# Recognition of a Sphingomonadales DUF2141 Domain by a Nanobody

Some protein surfaces ask one binding site to do two incompatible things. Here, greasy side chains that want to be covered sit among charged ones that want a partner. A loop that buries the first may strand the second, so each contact position has to be matched to its immediate surroundings. The target is a DUF2141 domain-containing protein from Sphingomonadales, and the binder is a nanobody, a single antibody domain that makes contact mainly through three loops, CDR1, CDR2 and CDR3. Every structure and every effect on binding described here comes from a predictive model; none has been measured in a laboratory.

Target sequence: MPAPPAGPAASAQAPGETITITVTDLRSAKGIVRACMTADEHSFPRCRGVAGAFGATAQAREGSVSFTFRHVRPGHYAIALLHDENNNGKADRALGMMPREGFGFSRDAKVRMGPPSFSDAALDLGGKDRELTIRMRYML

Starting nanobody sequence: DVQLQASGGGSVQAGGSLRLSCVASQNLNRFFFEGWYRQVPGSQRERVALIQFDSIKYAGSVEGRFTISRDNAKNSIYLQMNNLKPEDSAVYYCRAYGGGDYWGQGTQVTVSS

Predicted structure:
């Protein structure tokens, strides 16, 4: 029975925890999906310019897309997703000038009055490898 | 209730610059998106620039000339307009959406040739 860990060098540089986020319920393959995972409650739901935040983009696909974040240290993180289908300005009409983007948040936090608070979306990650599923929701 | 106050419009000659400001009565992170729109009398209001989380988008007619930005500490959204053309003359409105659809009162931009 291998009770003790291997010698000092064998496991010392493990890459850290891997968080895989599978985004489901994409209504179209148009455009891109952006992911933001951050422990900074004051920046959520934005990651641009935020130290320690994890951001990624992927081409949209019918059904689902996945993101993998590596070397995630233990922490309390919230995740925000954006499905950016089309934004060239021509799609906006006077009465239908609402962006047709989709949103998703960790813990399936509700999107009734605006983005959820950090505390509603946040969960503990980085203590072990995790796989998360987040449902994309569309306002329009 | 959210209020948006737009300012910074005025008259300039073609090639000039203006900076529009929009102050919200609440923190900008509560909104799904913020943006600038413009309207010429008799036409539909059109989107000029949009911020949505980490995404920023521009109408093709202004890309490379206009820059939208935010200052969360001041609850403010800006539109820097450079190399202005007569076709940019319009009333400009800021907008924020989240729990409601909020519009500023508008600020006139007039560009003379």
């Amino acid at each position: 029975m291998p009770a003790p860990p291997a010698g000092p060098a064998a496991s010392a540089q493990a890459p850290g925890e891997t968080i895989t986020i599978t985004v489901t319920d994409l209504r179209s393959a148009k455009g891109i999906v952006r992911a933001c995972m951050t422990a900074d409650e004051h920046s959520f739901p934005r990651c641009r310019g935020v130290a320690g935040a994890f951001g990624a983009t992927a081409q949209a696909r019918e059904g689902s897309v996945s993101f993998t974040f590596r070397h995630v240290r233990p922490g309390h993180y919230a995740i925000a997703l954006l499905h950016d289908e089309n934004n060239n300005g021509k799609a906006d009409r006077a009465l239908g000038m609402m962006p047709r983007e989709g949103f998703g948040f960790s813990r399936d936090a509700k999107v009734r009055m605006g983005p959820p608070s950090f505390s509603d979306a946040a969960l503990d990650l980085g203590g072990k490898d995790r796989e998360l599923t987040i449902r994309m929701r569309y306002m329009l | 209730d959210v209020q948006l106050q737009a300012s910074g419009g005025g008259s300039v000659q073609a090639g000039g610059s203006l900076r529009l400001s929009c102050v919200a009565s609440q923190n900008l992170n509560r909104f799904f998106f913020e943006g600038w729109y413009r309207q010429v009398p008799g036409s539909q209001r059109e989107r000029v620039a949009l911020i949505q989380f980490d995404s920023i988008k521009y109408a093709g007619s202004v890309e490379g000339r206009f820059t939208i930005s935010r200052d969360n500490a001041k609850n403010s959204i800006y539109l820097q307009m450079n190399n202005l053309k007569p076709e940019d003359s319009a009333v400009y409105y800021c907008r924020a959406y989240g729990g409601g659809d909020y519009w500023g009162q508008g600020t006139q931009v007039t560009v003379s040739s």

Residues are numbered sequentially along each chain, not by an antibody scheme.

The target's site has three neighbourhoods. A basic stretch carries Arg46 and Arg48, with Arg34 close by. A strand surface offers Leu82, Phe103 and Phe105, with the acidic Asp84 and Glu101 among them. A rim of methionines, prolines and glycine includes Met97 to Pro99 and Met113 to Pro115. In the starting model, CDR1 and CDR2 of the binder cover the first two, while CDR3 leans on the rim. Each round below is compared with the baseline, meaning the best design so far.

1. The first round combines p.Phe33Lys + p.Gln52Ile. In the binder's CDR1, Phe33 lies against target Met98 and Pro99; in CDR2, Gln52 lies against target Leu82, Glu101 and Phe103. The pair, applied to this binder, is predicted to yield a tighter binder of the target, and it becomes the baseline. Lys33 keeps Pro99 and forms a salt bridge with Glu101, while Ile52 covers the same three residues as Gln52 did. A likely reason is better matching of charge and polarity, though the two replacements are not separated.

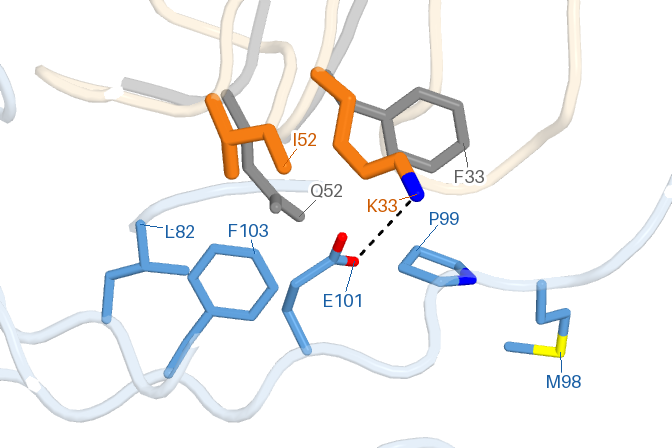
p.Phe33Lys + p.Gln52Ile near target Leu82, Met98, Pro99, Glu101 and Phe103, with old side chains in gray, new ones in orange and target residues in blue. Each close-up shows one of several predicted models, with close polar atoms joined by dashes; a bond that most other predictions lack is treated as absent in the text.

2. The next replacement is p.Glu34Met, at the end of CDR1, where the binder's Glu34 forms a salt bridge with target Arg46. If it is made, the binder is predicted to bind the target far worse, so the baseline stands. Met34 finds no lasting partner on the target. Methionine carries no charge, and the probable cost is an arginine left without its acidic partner.

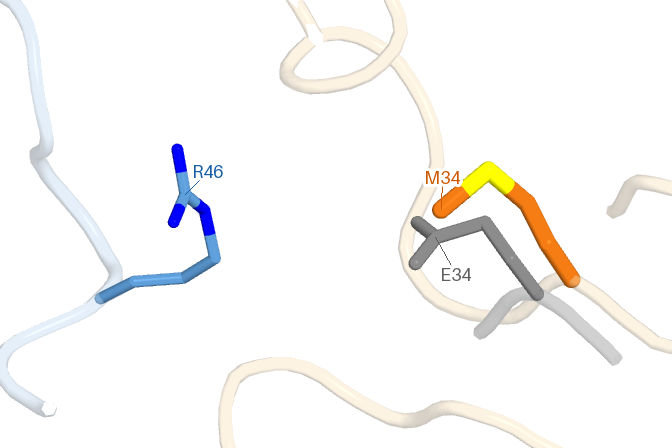
p.Glu34Met beside target Arg46.

3. This round joins p.Asp54Tyr + p.Gly99Glu. Asp54, in CDR2, packs against target Arg46, Cys47 and Arg48, and its side chain hydrogen-bonds to the backbone of the last two. Gly99, in CDR3, pairs backbone to backbone with target Met113. Scored p.Asp54Tyr + p.Gly99Glu. Verdict: a large predicted loss, and the baseline is kept. The model gives neither new side chain a reliable placement. Tyrosine is bulkier than aspartate and lacks its negative charge, which may matter beside two arginines, but the share owed to Glu99 is unknown.

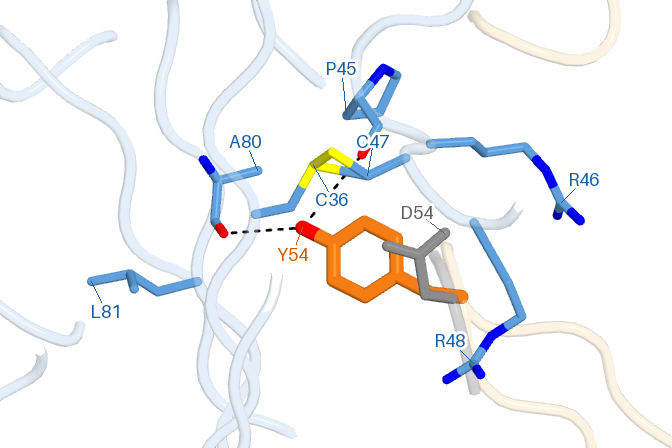
p.Asp54Tyr near target Cys36, Pro45, Arg46, Cys47, Arg48, Ala80 and Leu81.

4. Here p.Glu34Ile + p.Ser55Asn are made together. Glu34 holds its salt bridge with target Arg46, and Ser55, in CDR2, rests on target Arg34. The predicted binding outcome, with the baseline as the point of comparison, is a loss, and the pair is dropped. Asn55 stays on Arg34 and adds a hydrogen bond to it, but Ile34 has no steady contact. The new hydrogen bond apparently does not make up for the missing salt bridge, although the round cannot divide the blame.

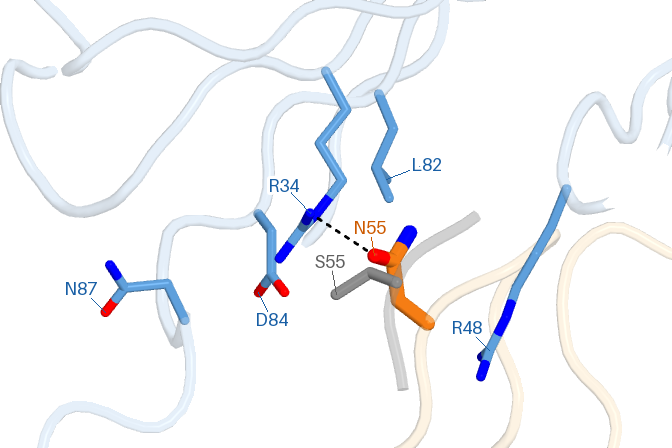
p.Ser55Asn near target Arg34, Arg48, Leu82, Asp84 and Asn87.

5. The replacements are p.Arg30Asn + p.Asp54Met. Arg30, in CDR1, only grazes target Met113, Gly114 and Pro115, whereas Asp54 has its packing and hydrogen bonds along Arg46 to Arg48. The double variant's predicted grip on the target is far looser than before; the baseline is unchanged. Asn30 still lies lightly near Gly114 and Pro115. Met54 turns to Arg34, Cys36 and Leu82, abandoning the basic stretch. A plausible reading is that apolar packing is a poor exchange for aspartate's charge and hydrogen bonds, with Asn30's part unresolved.

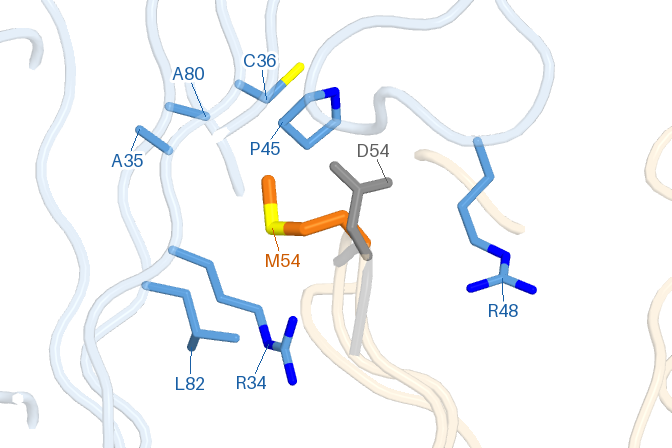
p.Asp54Met near target Arg34, Ala35, Cys36, Pro45, Arg48, Ala80 and Leu82.

6. A single replacement, p.Ser55Trp, puts the largest natural side chain where a small one rests on target Arg34. Applied to this binder, it is predicted to yield a much looser binder of the target, and it is not carried forward. Trp55 keeps Arg34 and gains Leu82, while binder residues Lys33 and Tyr97 both lose their packing on Pro99. The local contacts alone do not explain so large a drop; the sheer size of the tryptophan may disturb the fit.

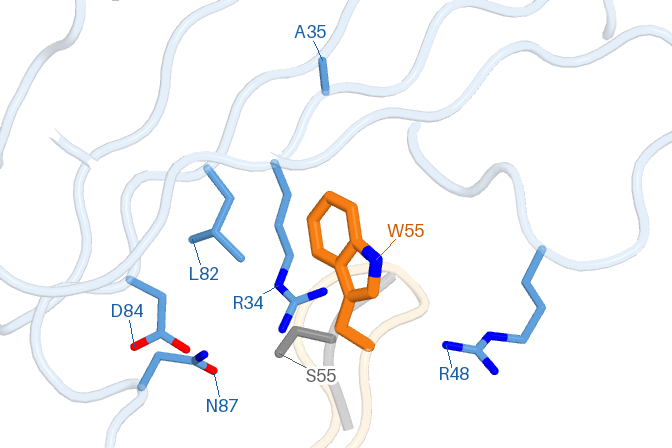
p.Ser55Trp near target Arg34, Ala35, Arg48, Leu82, Asp84 and Asn87.

7. Next comes p.Gly99Arg in CDR3, where Gly99 contributes only its backbone pairing with target Met113. If it is made, the binder is predicted to bind the target about equally well, so the baseline remains in place. Arg99 keeps that pairing, packs on Met113 and Gly114, and hydrogen-bonds through its side chain to the backbone of Pro115. Why these extra contacts bring no predicted benefit is not evident from the model.

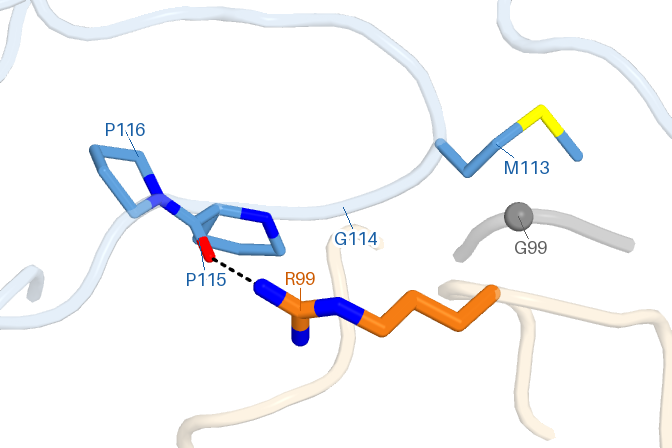
p.Gly99Arg near target Met113, Gly114, Pro115 and Pro116.

8. Two CDR1 positions change in p.Asn29Ile + p.Glu34His. The side chain of Asn29 hydrogen-bonds to the backbone of target His42 and Phe44 and also to Arg46; Glu34 forms its salt bridge with the same arginine. Scored p.Asn29Ile + p.Glu34His. Verdict: a large predicted loss, with the baseline retained. Neither new residue is placed with confidence. Isoleucine's side chain cannot hydrogen-bond, and histidine lacks glutamate's negative charge, so both polar links are probably weakened; which matters more cannot be told here.

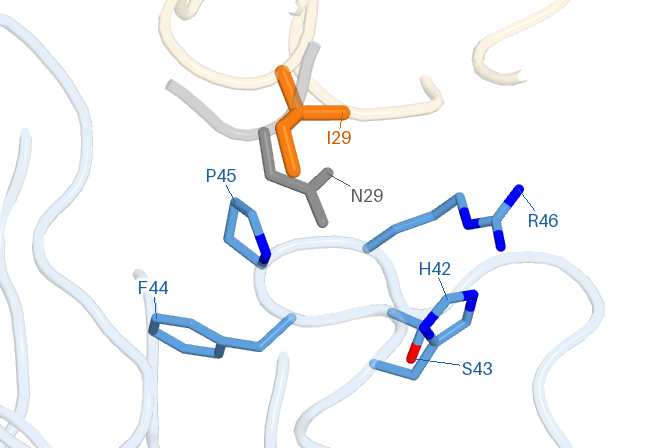
p.Asn29Ile near target His42, Ser43, Phe44, Pro45 and Arg46.

9. The round tests p.Asn29Phe + p.Phe32Gln. Asn29 has the hydrogen bonds just described, and Phe32 packs into an apolar patch of target Phe103, Val111, Gly114, Pro115 and Met139. The predicted binding outcome, against the baseline, is a heavy loss, and neither replacement is adopted. The model is unsure where both new side chains go. The likely fault is exchanged polarity: a greasy ring where hydrogen bonds were made, and a polar amide where a ring was buried.

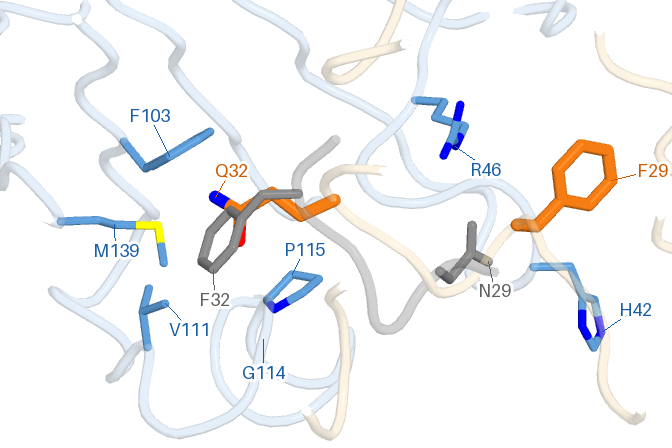
p.Asn29Phe + p.Phe32Gln near target His42, Arg46, Phe103, Val111, Gly114, Pro115 and Met139.

10. Now p.Glu34Arg + p.Gly98Ala are combined. Glu34 is the salt-bridge partner of target Arg46; Gly98, in CDR3, comes only marginally near Met113. The double variant's predicted grip on the target is far looser than before, and the baseline holds. No dependable position emerges for either new residue. Arg34 would bring positive charge towards the positive Arg46, a probable source of repulsion, while the effect of Ala98 remains untested on its own.

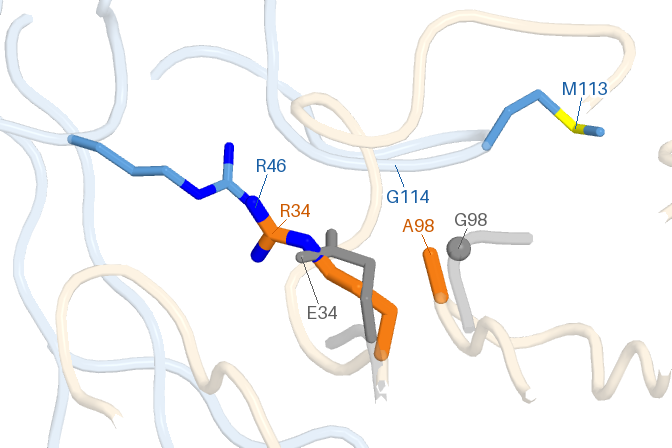
p.Glu34Arg + p.Gly98Ala, laid onto the earlier design's pose, near target Arg46, Met113 and Gly114.

11. Neighbouring CDR2 residues change in p.Asp54Phe + p.Ser55Asp. Asp54 packs and hydrogen-bonds along target Arg46 to Arg48, and Ser55 sits on Arg34. The pair, applied to this binder, is predicted to yield a far looser binder of the target, and the baseline survives. Phe54 spreads over Arg34, Ala35, Cys36, Arg46, Ala80 and Leu82, while Asp55 gains a salt bridge with Arg34 but comes near the like-charged Asp84. Plentiful contacts evidently do not ensure strength; the loss of Asp54's hydrogen bonds is one likely cause.

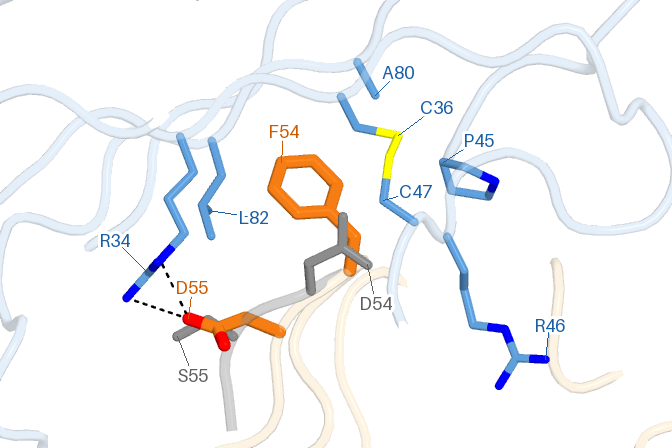
p.Asp54Phe + p.Ser55Asp near target Arg34, Cys36, Pro45, Arg46, Cys47, Ala80 and Leu82.

12. In this round p.Asn29Ile stands alone, removing the side chain that hydrogen-bonds to the backbone of target His42 and Phe44 and to Arg46. If it is made, the binder is predicted to bind the target far worse, and the baseline stays. The model cannot settle on a pose for Ile29. Isoleucine offers no side-chain hydrogen bonding, the probable reason, and this replacement is evidently enough for a large predicted loss without any change at Glu34.

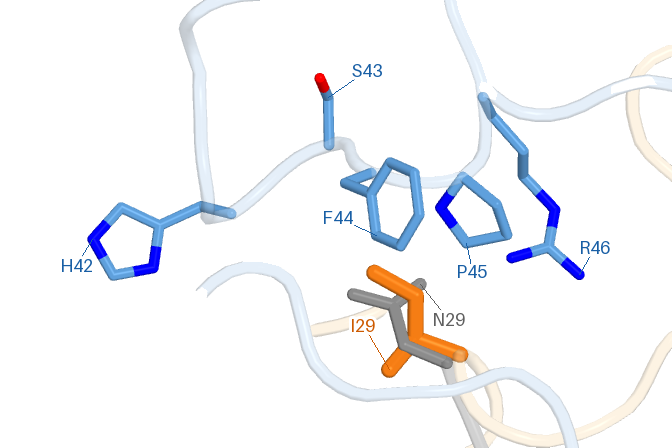
p.Asn29Ile, laid onto the earlier design's pose, near target His42, Ser43, Phe44, Pro45 and Arg46.

13. The replacement p.Phe53Lys falls in the middle of CDR2, where the binder's Phe53 packs against target Pro45, Arg46, Ala80, Phe103, Phe105 and Pro115. Scored p.Phe53Lys. Verdict: a large predicted loss, leaving the baseline as it was. Lys53 has no trustworthy placement. A charged side chain suits this largely apolar pocket badly, and Arg46 nearby probably makes a second positive charge less welcome still.

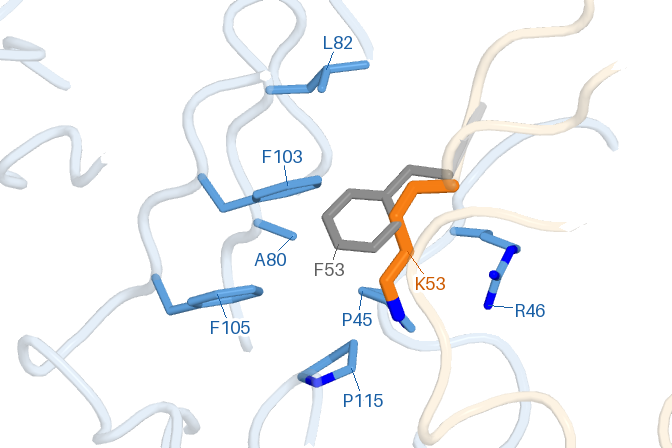
p.Phe53Lys, laid onto the earlier design's pose, near target Pro45, Arg46, Ala80, Leu82, Phe103, Phe105 and Pro115.

14. The same position now receives p.Phe53Leu, exchanging the broad aromatic ring and its six target neighbours for a smaller apolar side chain. The predicted binding outcome, with the baseline as the point of comparison, is a gain, and Leu53 is carried forward. It touches only Pro45 and Phe103, while neighbouring Ser55 gains a hydrogen bond to Arg34. The shorter contact list does not itself account for the improvement; a more compact apolar group may simply fit better.

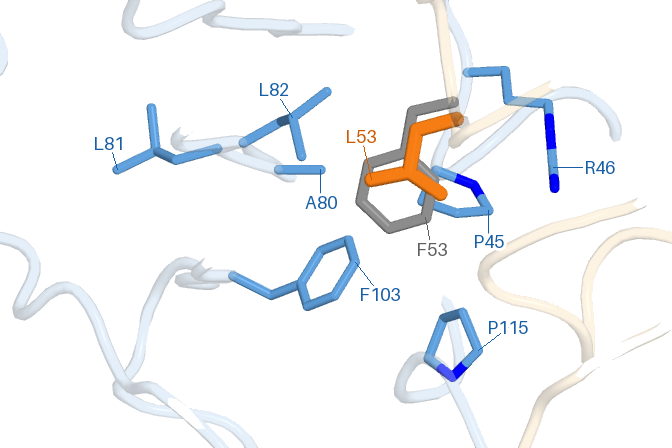
p.Phe53Leu near target Pro45, Arg46, Ala80, Leu81, Leu82, Phe103 and Pro115.

15. Two distant loops change in p.Ser55Val + p.Asp101Asn. Ser55 now hydrogen-bonds to target Arg34, and Asp101, in CDR3, packs on Met97. The double variant's predicted grip on the target is tighter than before, so both replacements enter the baseline. Val55 packs on Arg34 and Leu82, and the backbone of Leu53 gains a hydrogen bond to Arg46; Asn101 has no steady contact. Valine's modest apolar surface probably suits Leu82, but the gain cannot be assigned to either replacement alone.

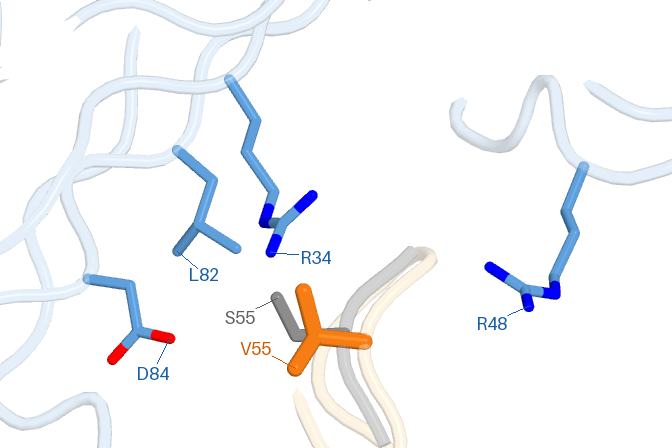
p.Ser55Val near target Arg34, Arg48, Leu82 and Asp84.

16. Subtle reshaping follows with p.Ile52Leu + p.Leu53Met. Ile52 packs on target Leu82, Glu101 and Phe103; Leu53 packs on Pro45 and Phe103 and makes its backbone hydrogen bond to Arg46. The pair, applied to this binder, is predicted to yield a looser binder of the target, and the baseline keeps Ile52 and Leu53. Leu52 retains its neighbours and adds Asp84, and Met53 keeps its packing, but the backbone hydrogen bond disappears. That loss may contribute, though the two replacements are not disentangled.

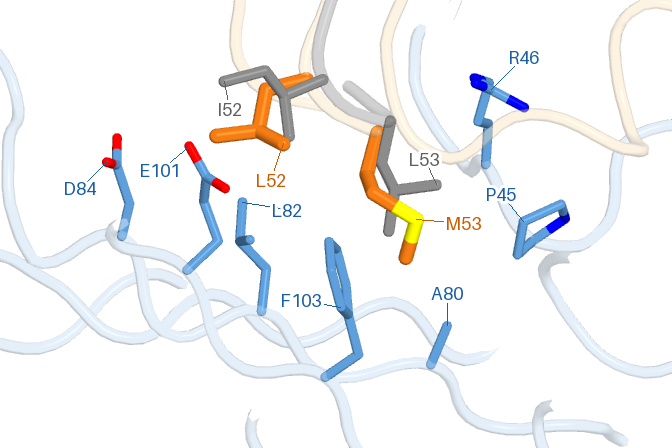
p.Ile52Leu + p.Leu53Met near target Pro45, Arg46, Ala80, Leu82, Asp84, Glu101 and Phe103.

17. Position 29 is revisited with p.Asn29Trp. In the current baseline, Asn29 hydrogen-bonds through its side chain to the backbone of target His42 and Phe44 and packs on Phe44 and Pro45. If the replacement is made, the binder is predicted to bind the target far worse, and it is rejected. Trp29 makes only glancing contact with Phe44, Pro45, Arg46 and Pro115. A large aromatic ring is probably a poor stand-in for a compact amide that satisfies the target's backbone.

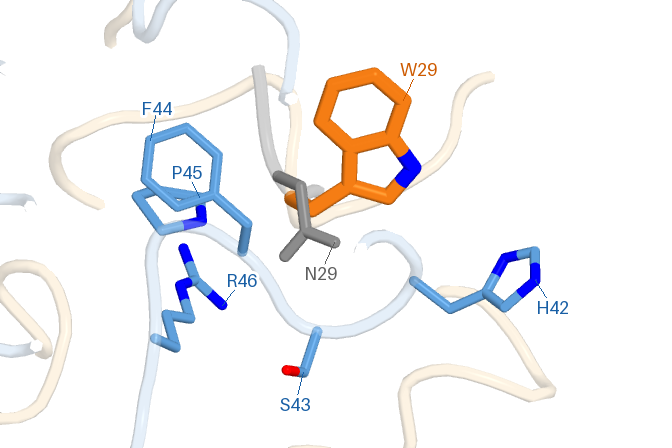
p.Asn29Trp near target His42, Ser43, Phe44, Pro45 and Arg46.

The best design is therefore the baseline left by round 15. It differs from the start by p.Phe33Lys, p.Gln52Ile, p.Phe53Leu, p.Ser55Val and p.Asp101Asn, and is predicted to bind far better than the starting nanobody.

Final nanobody sequence: DVQLQASGGGSVQAGGSLRLSCVASQNLNRFFKEGWYRQVPGSQRERVALIILDVIKYAGSVEGRFTISRDNAKNSIYLQMNNLKPEDSAVYYCRAYGGGNYWGQGTQVTVSS

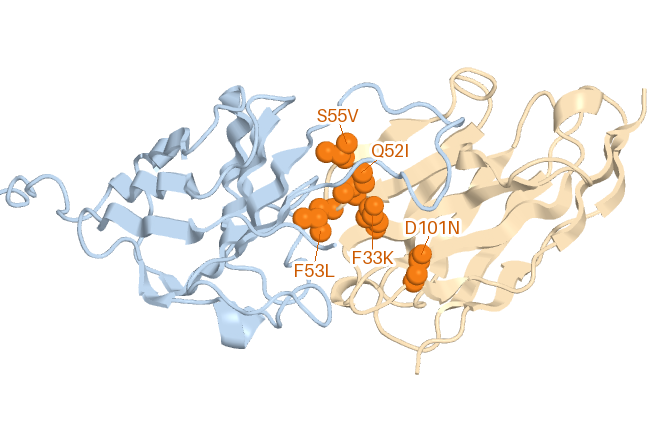
The whole final complex, with the target in pale blue, the binder in pale orange and the side chains that differ from the start as orange spheres.

What this target wants, as far as the predictions show, is polar precision at the edges of the site and compact apolar packing at its centre. Position 29 favors asparagine, which reaches the backbone of His42 and Phe44; isoleucine and tryptophan each fail alone, and phenylalanine fails in company. Position 34 favors glutamate opposite Arg46. Methionine alone is costly there, and isoleucine, histidine and arginine appear only in losing pairs. Position 54 favors aspartate against Arg46 to Arg48, although its larger replacements were always tested alongside another change.

In the centre, position 53 favors leucine over phenylalanine and rejects lysine, while methionine is doubtful because it came with a change at 52. Isoleucine at 52 and lysine at 33, the latter facing Glu101, arrived together in a gain, so their separate worth is open. Phenylalanine at 32 suits its apolar patch, but its only replacement was paired with one at 29. Position 55 seems to favor a small side chain: valine came with a gain shared with asparagine at 101, whereas tryptophan alone is strongly disfavored. At 99, arginine is tolerated without benefit.

The predictions thus advise against removing the acids that face the arginines, putting greasy or bulky groups where asparagine meets the backbone, or placing charge in the apolar centre. They also warn against judging a replacement by how many contacts it makes.